User: The target is small ribosomal subunit protein eS4 from a Candidatus Woesearchaeota archaeon: MVKNHLKRIAAPKTWLIGRKESKFITRPMPGPHALKHAIALSVALREVLKVAKSAKEAKKIIQHKDVFVDKRKRTDVKYPVGIMDIVEFPQLEEQYRILLDRKGRLIAVKADIKEAGTKLARIESKTKTDGGKTQLNLFDGRNITVDKDTYKTGDTIQLSLPDQKILNHFKFEKGALLLLVGGKHSGMIATIEDISQKKIVIKAAKDQKLETLKNHVFVVGKDKPALESIKKLA

The starting design is an 82-residue minibinder: DEEMRRLRRLIMRIMRILEEVRREGEEDPDSYNEYFEQMVLKRLIEVLERAIEESEGDTSWYRRQLRRYRRMLRRLERRMRQ

Predicted structure:
Amino acid sequence: MVKNHLKRIAAPKTWLIGRKESKFITRPMPGPHALKHAIALSVALREVLKVAKSAKEAKKIIQHKDVFVDKRKRTDVKYPVGIMDIVEFPQLEEQYRILLDRKGRLIAVKADIKEAGTKLARIESKTKTDGGKTQLNLFDGRNITVDKDTYKTGDTIQLSLPDQKILNHFKFEKGALLLLVGGKHSGMIATIEDISQKKIVIKAAKDQKLETLKNHVFVVGKDKPALESIKKLA
Amino acid sequence: DEEMRRLRRLIMRIMRILEEVRREGEEDPDSYNEYFEQMVLKRLIEVLERAIEESEGDTSWYRRQLRRYRRMLRRLERRMRQ
């Protein structure tokens, strides 16, 4: 039997944080987020929520102070955390949504307790399943099967947590409200002005118009953000 | 009423967590997490303020605790700036 030689895949550069002697990146475990869009839970506590200064302190919080991600307790320091996730400290009734700042860095925005039971998820692809049902494959790696395929790739659904029921559907269309999640203007809130085959024209605050790629946008509402934590990004 | 009972239970729980965090730091100074203590203190103050706002009765106990924890938070934040 021939042994396979696997080269270690380098972590995405967008995750390189901290001093040189603390440049170790805790690799997230396989999970709902793709590697390039997620960080380990211990890194989120240190670098995004800033409630621990070391990996040792973050591990103690995760293992002893009850940390929930998307309404489920997580005890693995490598659990993946990414955009739209809810990180909770239930003993304190404190909850944060993971979003982006204008520099494209992950940030934590305080959310109220009513909002912490839901998240938005962009539909990345669809798969037919047995029995004529459709599987929606979502931005965060979740899969949801629906009986009636009224959904399109690029649309956003609002889910309950942890049970994953579809609460709302926001279509990718002119007038939709966006969070930019890729490209030069990551973290910006904008509105779809016009749609072409590969690109869209968006309108930001102060009537600034920009062109971007369809995969760089995340529909977050129609006339207003679906979530108050997203409204705070302005 | 039910909201006030919930707020009282939450205040007591957060106070116990604060005591635990401080005790852990006293027993093992290398494990002291001032950032987590700051988070716990800020939350406790917020819940006490909510309890004062929601109460229709005597708030003197809540106000005494609020003054105590505000003072504690100010001292902690001064230490953290050094």
């Amino acid at each position: 039997m021939v042994k396979n030689h696997l080269k270690r895949i380098a972590a995405p550069k967008t995750w390189l944080i901290g001093r040189k002697e603390s440049k170790f990146i805790t690799r997230p475990m396989p999970g709902p987020h793709a590697l390039k869009h997620a960080i380990a839970l211990s890194v989120a506590l240190r670098e995004v929520l800033k409630v621990a200064k070391s990996a040792k302190e973050a591990k103690k919080i995760i293992q002893h102070k009850d940390v929930f991600v998307d309404k489920r307790k997580r005890t693995d320091v490598k659990y993946p955390v990414g955009i739209m996730d809810i990180v909770e400290f239930p003993q304190l009734e404190e909850q944060y949504r993971i979003l982006l700042d204008r520099k494209g860095r992950l940030i934590a925005v305080k959310a109220d307790i009513k909002e912490a039971g839901t998240k938005l998820a962009r539909i990345e692809s669809k798969t037919k399943t047995d029995g004529g049902k459709t599987q929606l494959n979502l931005f965060d790696g979740r899969n949801i099967t629906v009986d009636k395929d009224t959904y399109k790739t690029g649309d956003t659904i609002q889910l309950s947590l942890p049970d994953q029921k579809i609460l709302n559907h926001f279509k990718f269309e002119k007038g939709a409200l966006l969070l930019l999640v890729g490209g030069k203007h990551s973290g910006m809130i904008a509105t779809i002005e016009d749609i072409s085959q590969k690109k869209i024209v968006i309108k930001a605050a102060k009537d600034q118009k920009l062109e971007t790629l369809k995969n760089h946008v995340f529909v977050v509402g129609k006339d207003k953000p679906a979530l108050e934590s997203i409204k705070k990004l302005a | 009423d039910e909201e006030m009972r919930r707020l009282r239970r939450l205040i007591m729980r957060i106070m116990r967590i604060l005591e635990e965090v401080r005790r852990e730091g006293e027993e093992d100074p290398d494990s002291y997490n001032e950032y987590f203590e700051q988070m716990v203190l800020k939350r406790l103050i917020e819940v006490l303020e909510r309890a004062i706002e929601e109460s229709e009765g005597d708030t003197s106990w809540y106000r005494r605790q609020l003054r105590r924890y505000r003072r504690m938070l100010r001292r902690l934040e001064r230490r953290m700036r050094q």

How does it sit?

Reply: Two binder helices cover target Leu92, using Ile14 and Ile17 from the first and Met39 and Val40 from the second. Around them, binder arginines pair with target Glu93 and Glu94, and binder glutamates with target Lys65 and Lys110. The connecting loop lies by target Glu57. All structures and binding effects here are computed predictions, not laboratory measurements.

User: Binder Asn33 hydrogen-bonds to target Val51's backbone, Val40 touches target Leu92, and Glu46 pairs with target Lys110. Does N33Y+V40P+E46R gain or lose affinity?

Reply: It loses much of its predicted affinity. Tyr33 moves to target Lys60 and Lys65, and Arg46 pairs with Glu94. Pro40 still touches Leu92 but may distort the second helix.

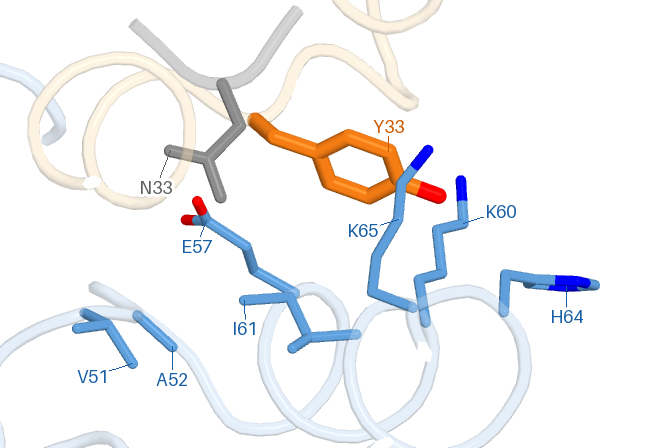
N33Y near target Val51, Lys60 and Lys65, with the old side chain gray, the new orange and target residues blue. In every panel, a dashed line is a polar contact in that particular model; the text follows the consensus of the predictions, so the two can differ.

User: Binder Ile17 rests against target Gln91 and Leu92. With I17L alone, would binding remain the same?

Reply: No, predicted binding increases, and this mutant becomes the parent sequence. Leu17 has the same partners, so its shape or greater helix preference may be what helps.

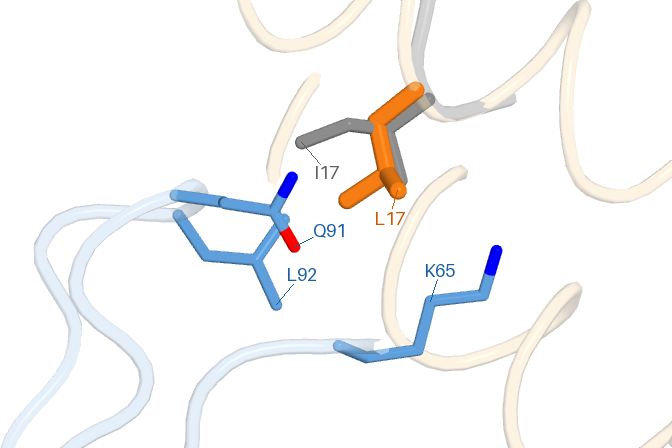
I17L beside target Gln91 and Leu92.

User: Binder Tyr32 grazes target Glu57, and Tyr35 covers target Val51, Ala52 and Lys53. Does Y32F+Y35E weaken the interaction?

Reply: No, the modelled interaction is essentially unaffected, and the parent sequence stays. Glu35 gives up Ala52 but forms a salt bridge with Lys53, perhaps offset by repulsion from Glu57.

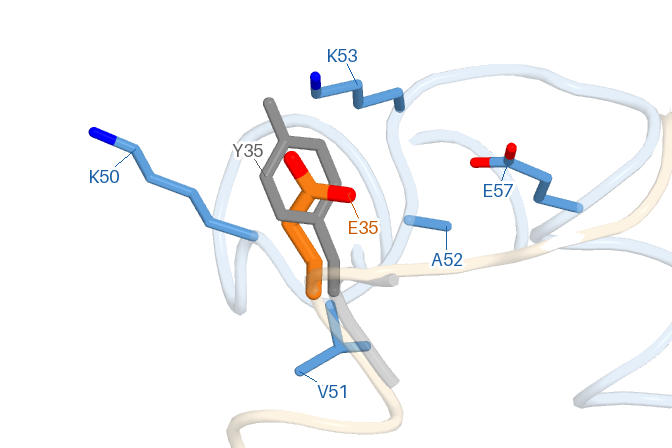
Y35E near target Val51, Lys53 and Glu57.

User: Binder Arg13 hydrogen-bonds to target Gln91's backbone, Glu20 pairs with target Lys65, and Tyr32 skims Glu57. Does R13T+E20G+Y32S improve, impair or maintain binding?

Reply: It likely maintains predicted binding and is not adopted. Thr13 leans on Gln91 and Gly20 has no lasting contact, suggesting that both lost polar links are dispensable.

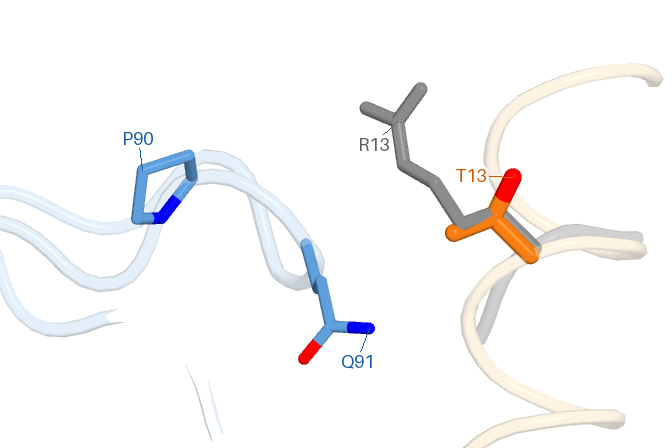
R13T beside target Pro90 and Gln91.

User: Binder Glu24 pairs with target Lys65, while Arg43 bonds to the backbone of target Leu92 and Glu93 and pairs with Glu93 and Glu94. E24Y+R43H would impair recognition: true?

Reply: True, predicted recognition is severely impaired, and the binder cannot be placed reliably. Histidine, shorter and mostly uncharged, probably cannot reproduce arginine's network, though E24Y may contribute.

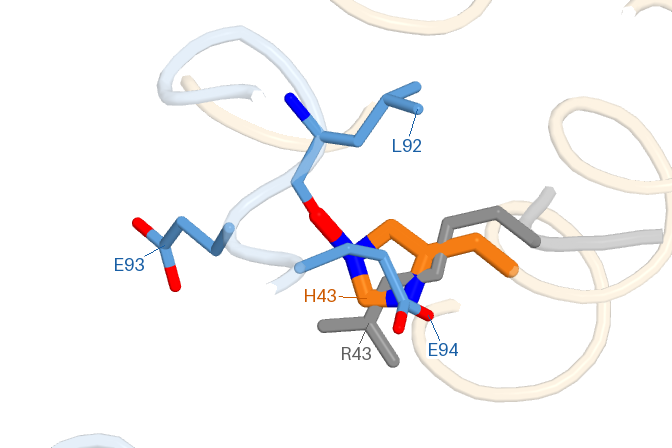
R43H with target Leu92, Glu93 and Glu94.

User: R43P+E46Q replaces that arginine and the binder glutamate paired with target Lys110. Favourable or unfavourable?

Reply: Unfavourable in the prediction. Gln46 hydrogen-bonds to Lys110, while Pro43 touches target Leu92 and Glu94 without arginine's polar bonds. Their loss, or helix strain, could explain it.

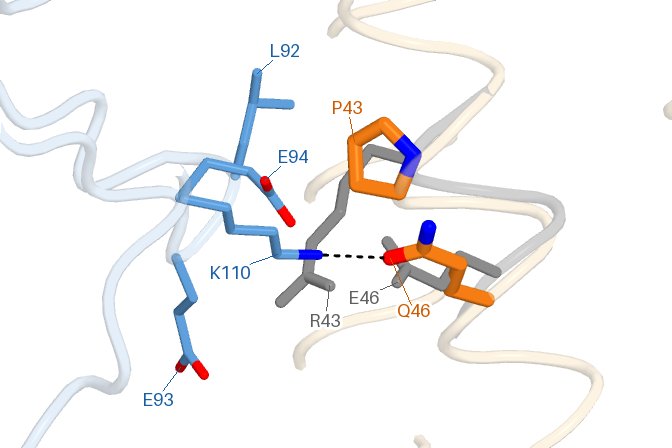
R43P+E46Q near target Leu92, Glu94 and Lys110.

User: Binder Ile14 touches target Leu92, and Met39 nestles among target Val51, Phe89, Leu92 and Tyr96. Does I14Y+M39L gain or lose affinity?

Reply: Predicted affinity falls sharply. The binder shifts, Tyr14 bonds to Leu92's backbone, and Leu39 trades both aromatic partners for target Ile61. The bulky tyrosine may force the shift, but the edits are not separated.

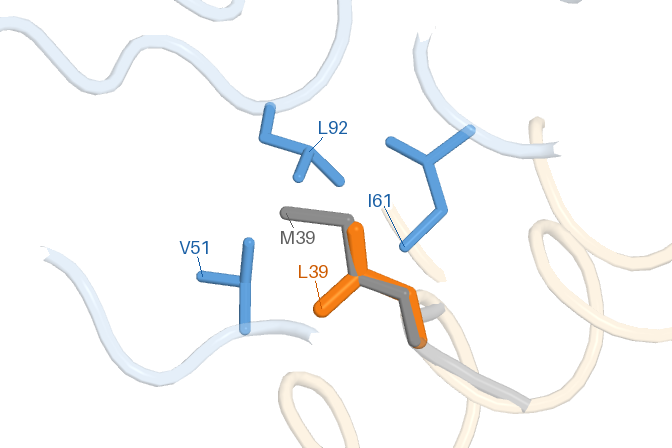
M39L near target Val51, Ile61 and Leu92, with the old binder laid onto the new pose.

User: Binder Asp1 has no stable contact, and Met39 occupies that hydrophobic patch. Would binding remain the same with D1S+M39F?

Reply: No, it is predicted to increase, and both edits enter the parent sequence. Ser1 stays free, while Phe39 keeps all four partners. Its ring plausibly fits more snugly against target Phe89 and Tyr96.

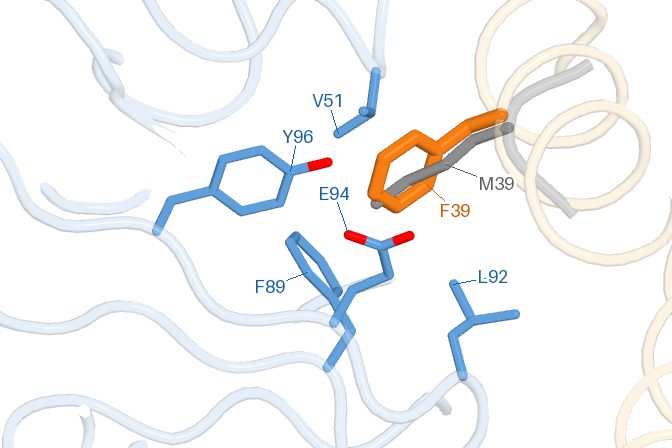
M39F among target Val51, Phe89, Leu92 and Tyr96.

User: Binder Phe36 lies against target Ile61 and Lys65, and Glu46 pairs with target Lys110. Does F36L+E46Y weaken the interaction?

Reply: Yes, the modelled interaction weakens greatly. Leu36 keeps Ile61 but loses Lys65, and Tyr46 finds no steady partner. Thinner packing and the missing salt bridge may both matter.

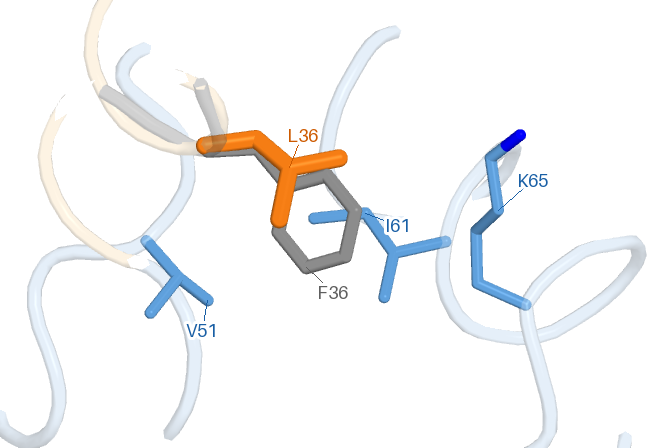
F36L beside target Val51, Ile61 and Lys65.

User: Binder Tyr35 covers target Val51 through Lys53, and Arg43 holds target Leu92 through Glu94. What is your estimate for Y35D+R43P?

Reply: It likely impairs binding badly, with no dependable placement predicted. Proline again removes arginine's bonds, and the small, charged Asp35 may cost packing too.

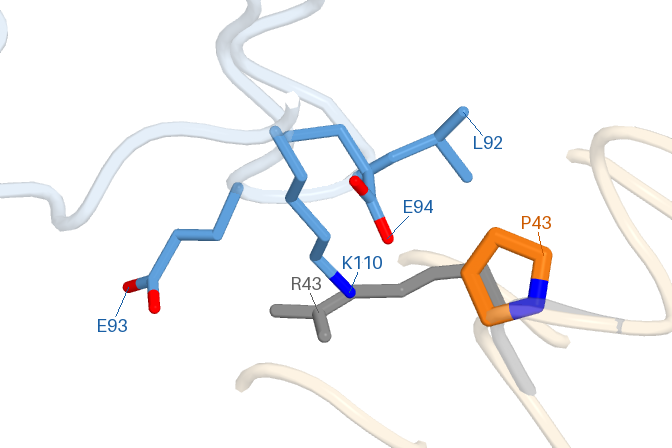
R43P near target Leu92, Glu93 and Glu94, with the mutant laid onto the earlier pose.

User: Binder Phe39 contacts target Val51, Phe89, Leu92 and Tyr96. F39W would impair recognition: true?

Reply: True, predicted recognition suffers. Trp39 adds hydrogen bonds to target Glu94 and Tyr96, but binder Phe36 loses its backbone bond to Val51. The larger ring may nudge the helix out of place.

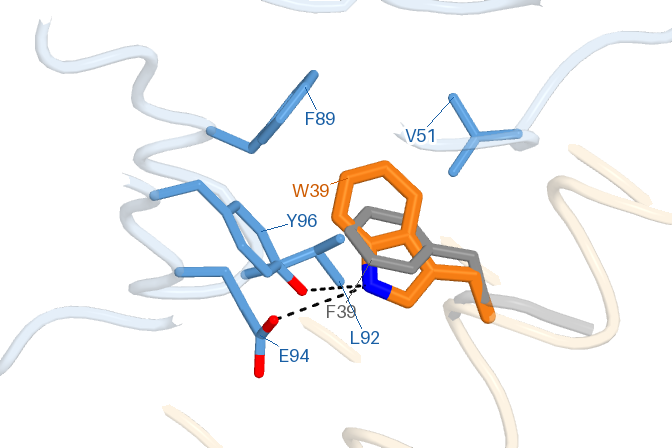
F39W among target Val51, Phe89, Glu94 and Tyr96.

User: Binder Leu10 touches target Glu93, beside Arg43's network. Is L10H+R43Q favourable or unfavourable?

Reply: Strongly unfavourable, as modelled. His10 bonds to target Leu92's backbone, but Gln43 merely rests on Glu94. Losing arginine's charge and backbone bonds is a plausible cause.

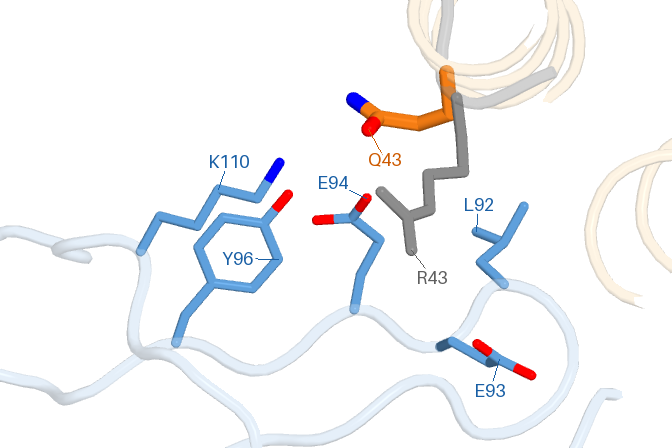
R43Q near target Leu92, Glu93 and Glu94.

User: Binder Tyr32 and Asn33 lie by target Glu57, with Asn33 bonded to target Val51 and Tyr35 covering Val51 through Lys53. Does Y32S+N33L+Y35P gain or lose affinity?

Reply: It gains predicted affinity and becomes the parent sequence. Ser32 and Leu33 make backbone hydrogen bonds to Glu57, Leu33 also meets target Lys60, and binder Asp28 pairs with target Lys56. Pro35 keeps tyrosine's partners. Proline often suits a helix's start, so together the edits may settle the loop against the target.

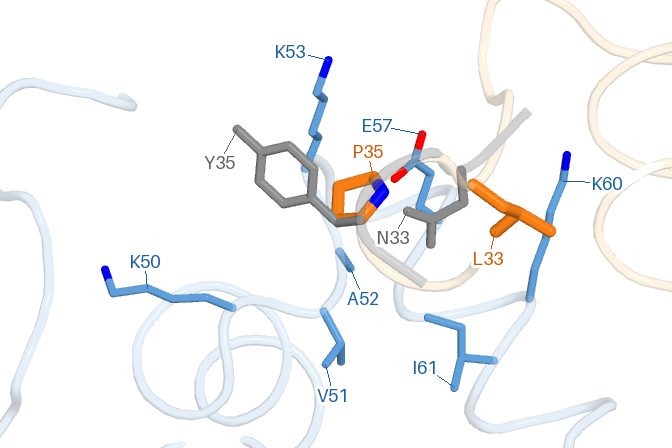
N33L+Y35P near target Val51, Lys53, Glu57 and Lys60.

User: Binder Ser31 touches target Lys56 and bonds to Lys60, while Phe39 fills the hydrophobic patch. Would binding remain the same with S31T+F39L?

Reply: Yes, predicted binding is about level, so the parent sequence stands. Leu39 loses target Tyr96, while Thr31 adds target Glu57 and binder Asp30 pairs with Lys56. Either leucine suffices here or the loop compensates.

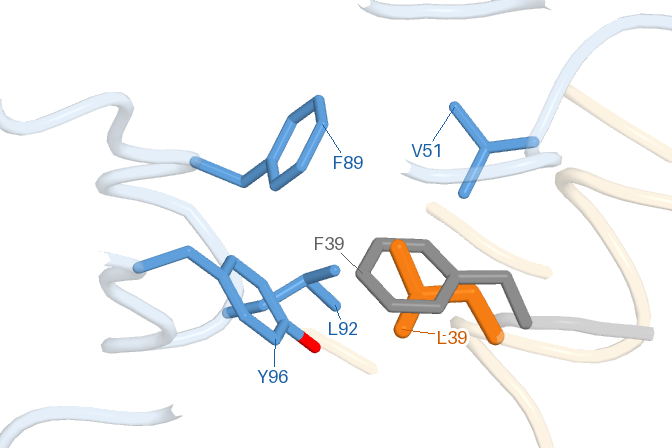
F39L among target Val51, Phe89, Leu92 and Tyr96.

User: Binder Arg13 and Arg43 bond to the target's backbone, and Phe36 contacts target Val51, Ile61, Lys65 and Phe89. Does R13Q+F36N+R43D weaken the interaction?

Reply: Yes, drastically in the prediction, which yields no trustworthy arrangement. Asn36 would put a polar group on a hydrophobic surface, and Asp43 would probably repel target Glu94.

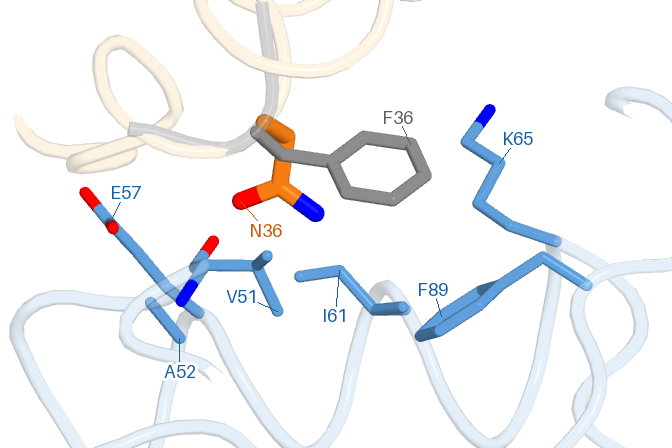
F36N near target Val51, Ile61 and Phe89, with the mutant laid onto the earlier pose.

User: Binder Ser31 sits against target Lys56 and Lys60. Does S31D improve, impair or maintain binding?

Reply: It likely maintains computed binding and is not kept. Asp31 exchanges one hydrogen bond to Lys60 for one to target Ser54 and approaches the like-charged Glu57, so gains and costs may cancel.

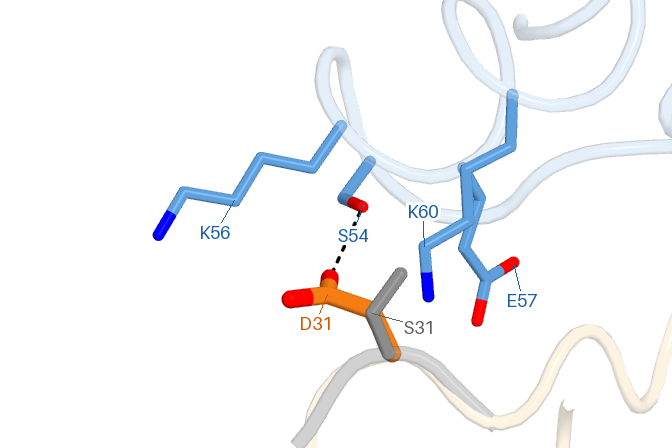
S31D beside target Ser54, Lys56, Glu57 and Lys60.

User: Binder Arg6 pairs with target Glu93, Glu20 pairs with target Lys65, and Phe36 lies over target Val51, Ile61, Lys65 and Phe89. Is R6A+E20T+F36Y favourable or unfavourable?

Reply: Neither; the prediction looks neutral, leaving the parent sequence unchanged. Both salt bridges disappear, and Tyr36 keeps every partner except Phe89. Those bridges seem to add little, and either ring appears acceptable.

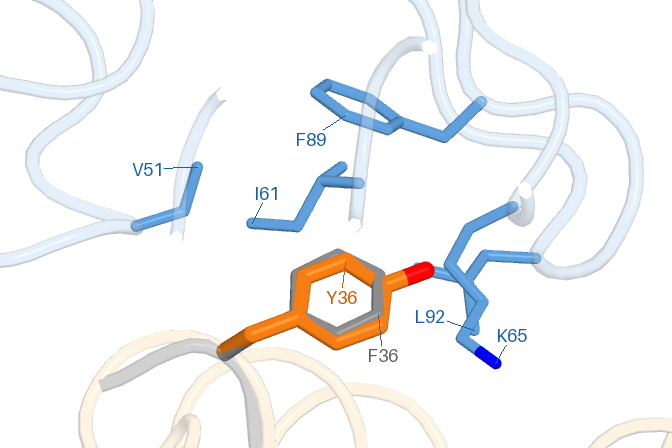
F36Y among target Val51, Ile61, Lys65 and Phe89.

User: Which design is best overall, and what does this target want?

Reply: The best carries D1S+I17L+Y32S+N33L+Y35P+M39F and is predicted to bind far better than the start: SEEMRRLRRLIMRIMRLLEEVRREGEEDPDSSLEPFEQFVLKRLIEVLERAIEESEGDTSWYRRQLRRYRRMLRRLERRMRQ

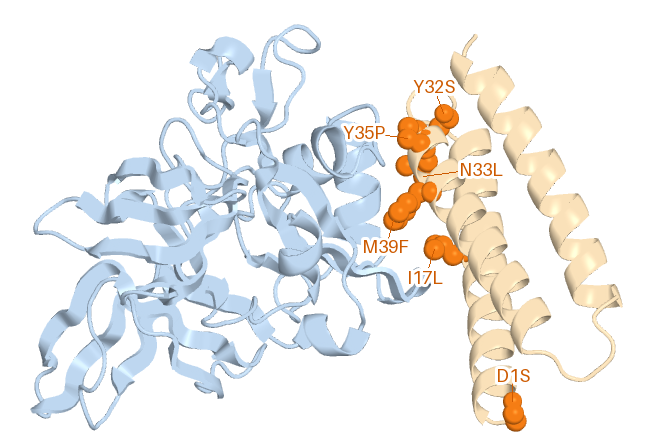
The final complex, with the target pale blue, the binder pale orange and side chains that differ from the start as orange spheres.

The predictions favor a hydrophobic centre: binder Leu17 on target Leu92, an aromatic ring at binder position 36 over target Ile61, and binder Phe39 against target Phe89 and Tyr96. Leucine at 39 is tolerated alongside S31T, while tryptophan appears too large.

They also favor binder Arg43 facing target Leu92 through Glu94. Every mutant replacing it fares worse, although each carries other edits. Binder Ser32, Leu33 and Pro35 help as a set, along the target surface from Val51 to Lys60.

Binder positions 6, 13, 20 and 31 look tolerant. Going by the combined edits, the predictions argue against proline at 40 or 43 within the second helix, a bulky residue at 14, and a small or strongly polar one at 36.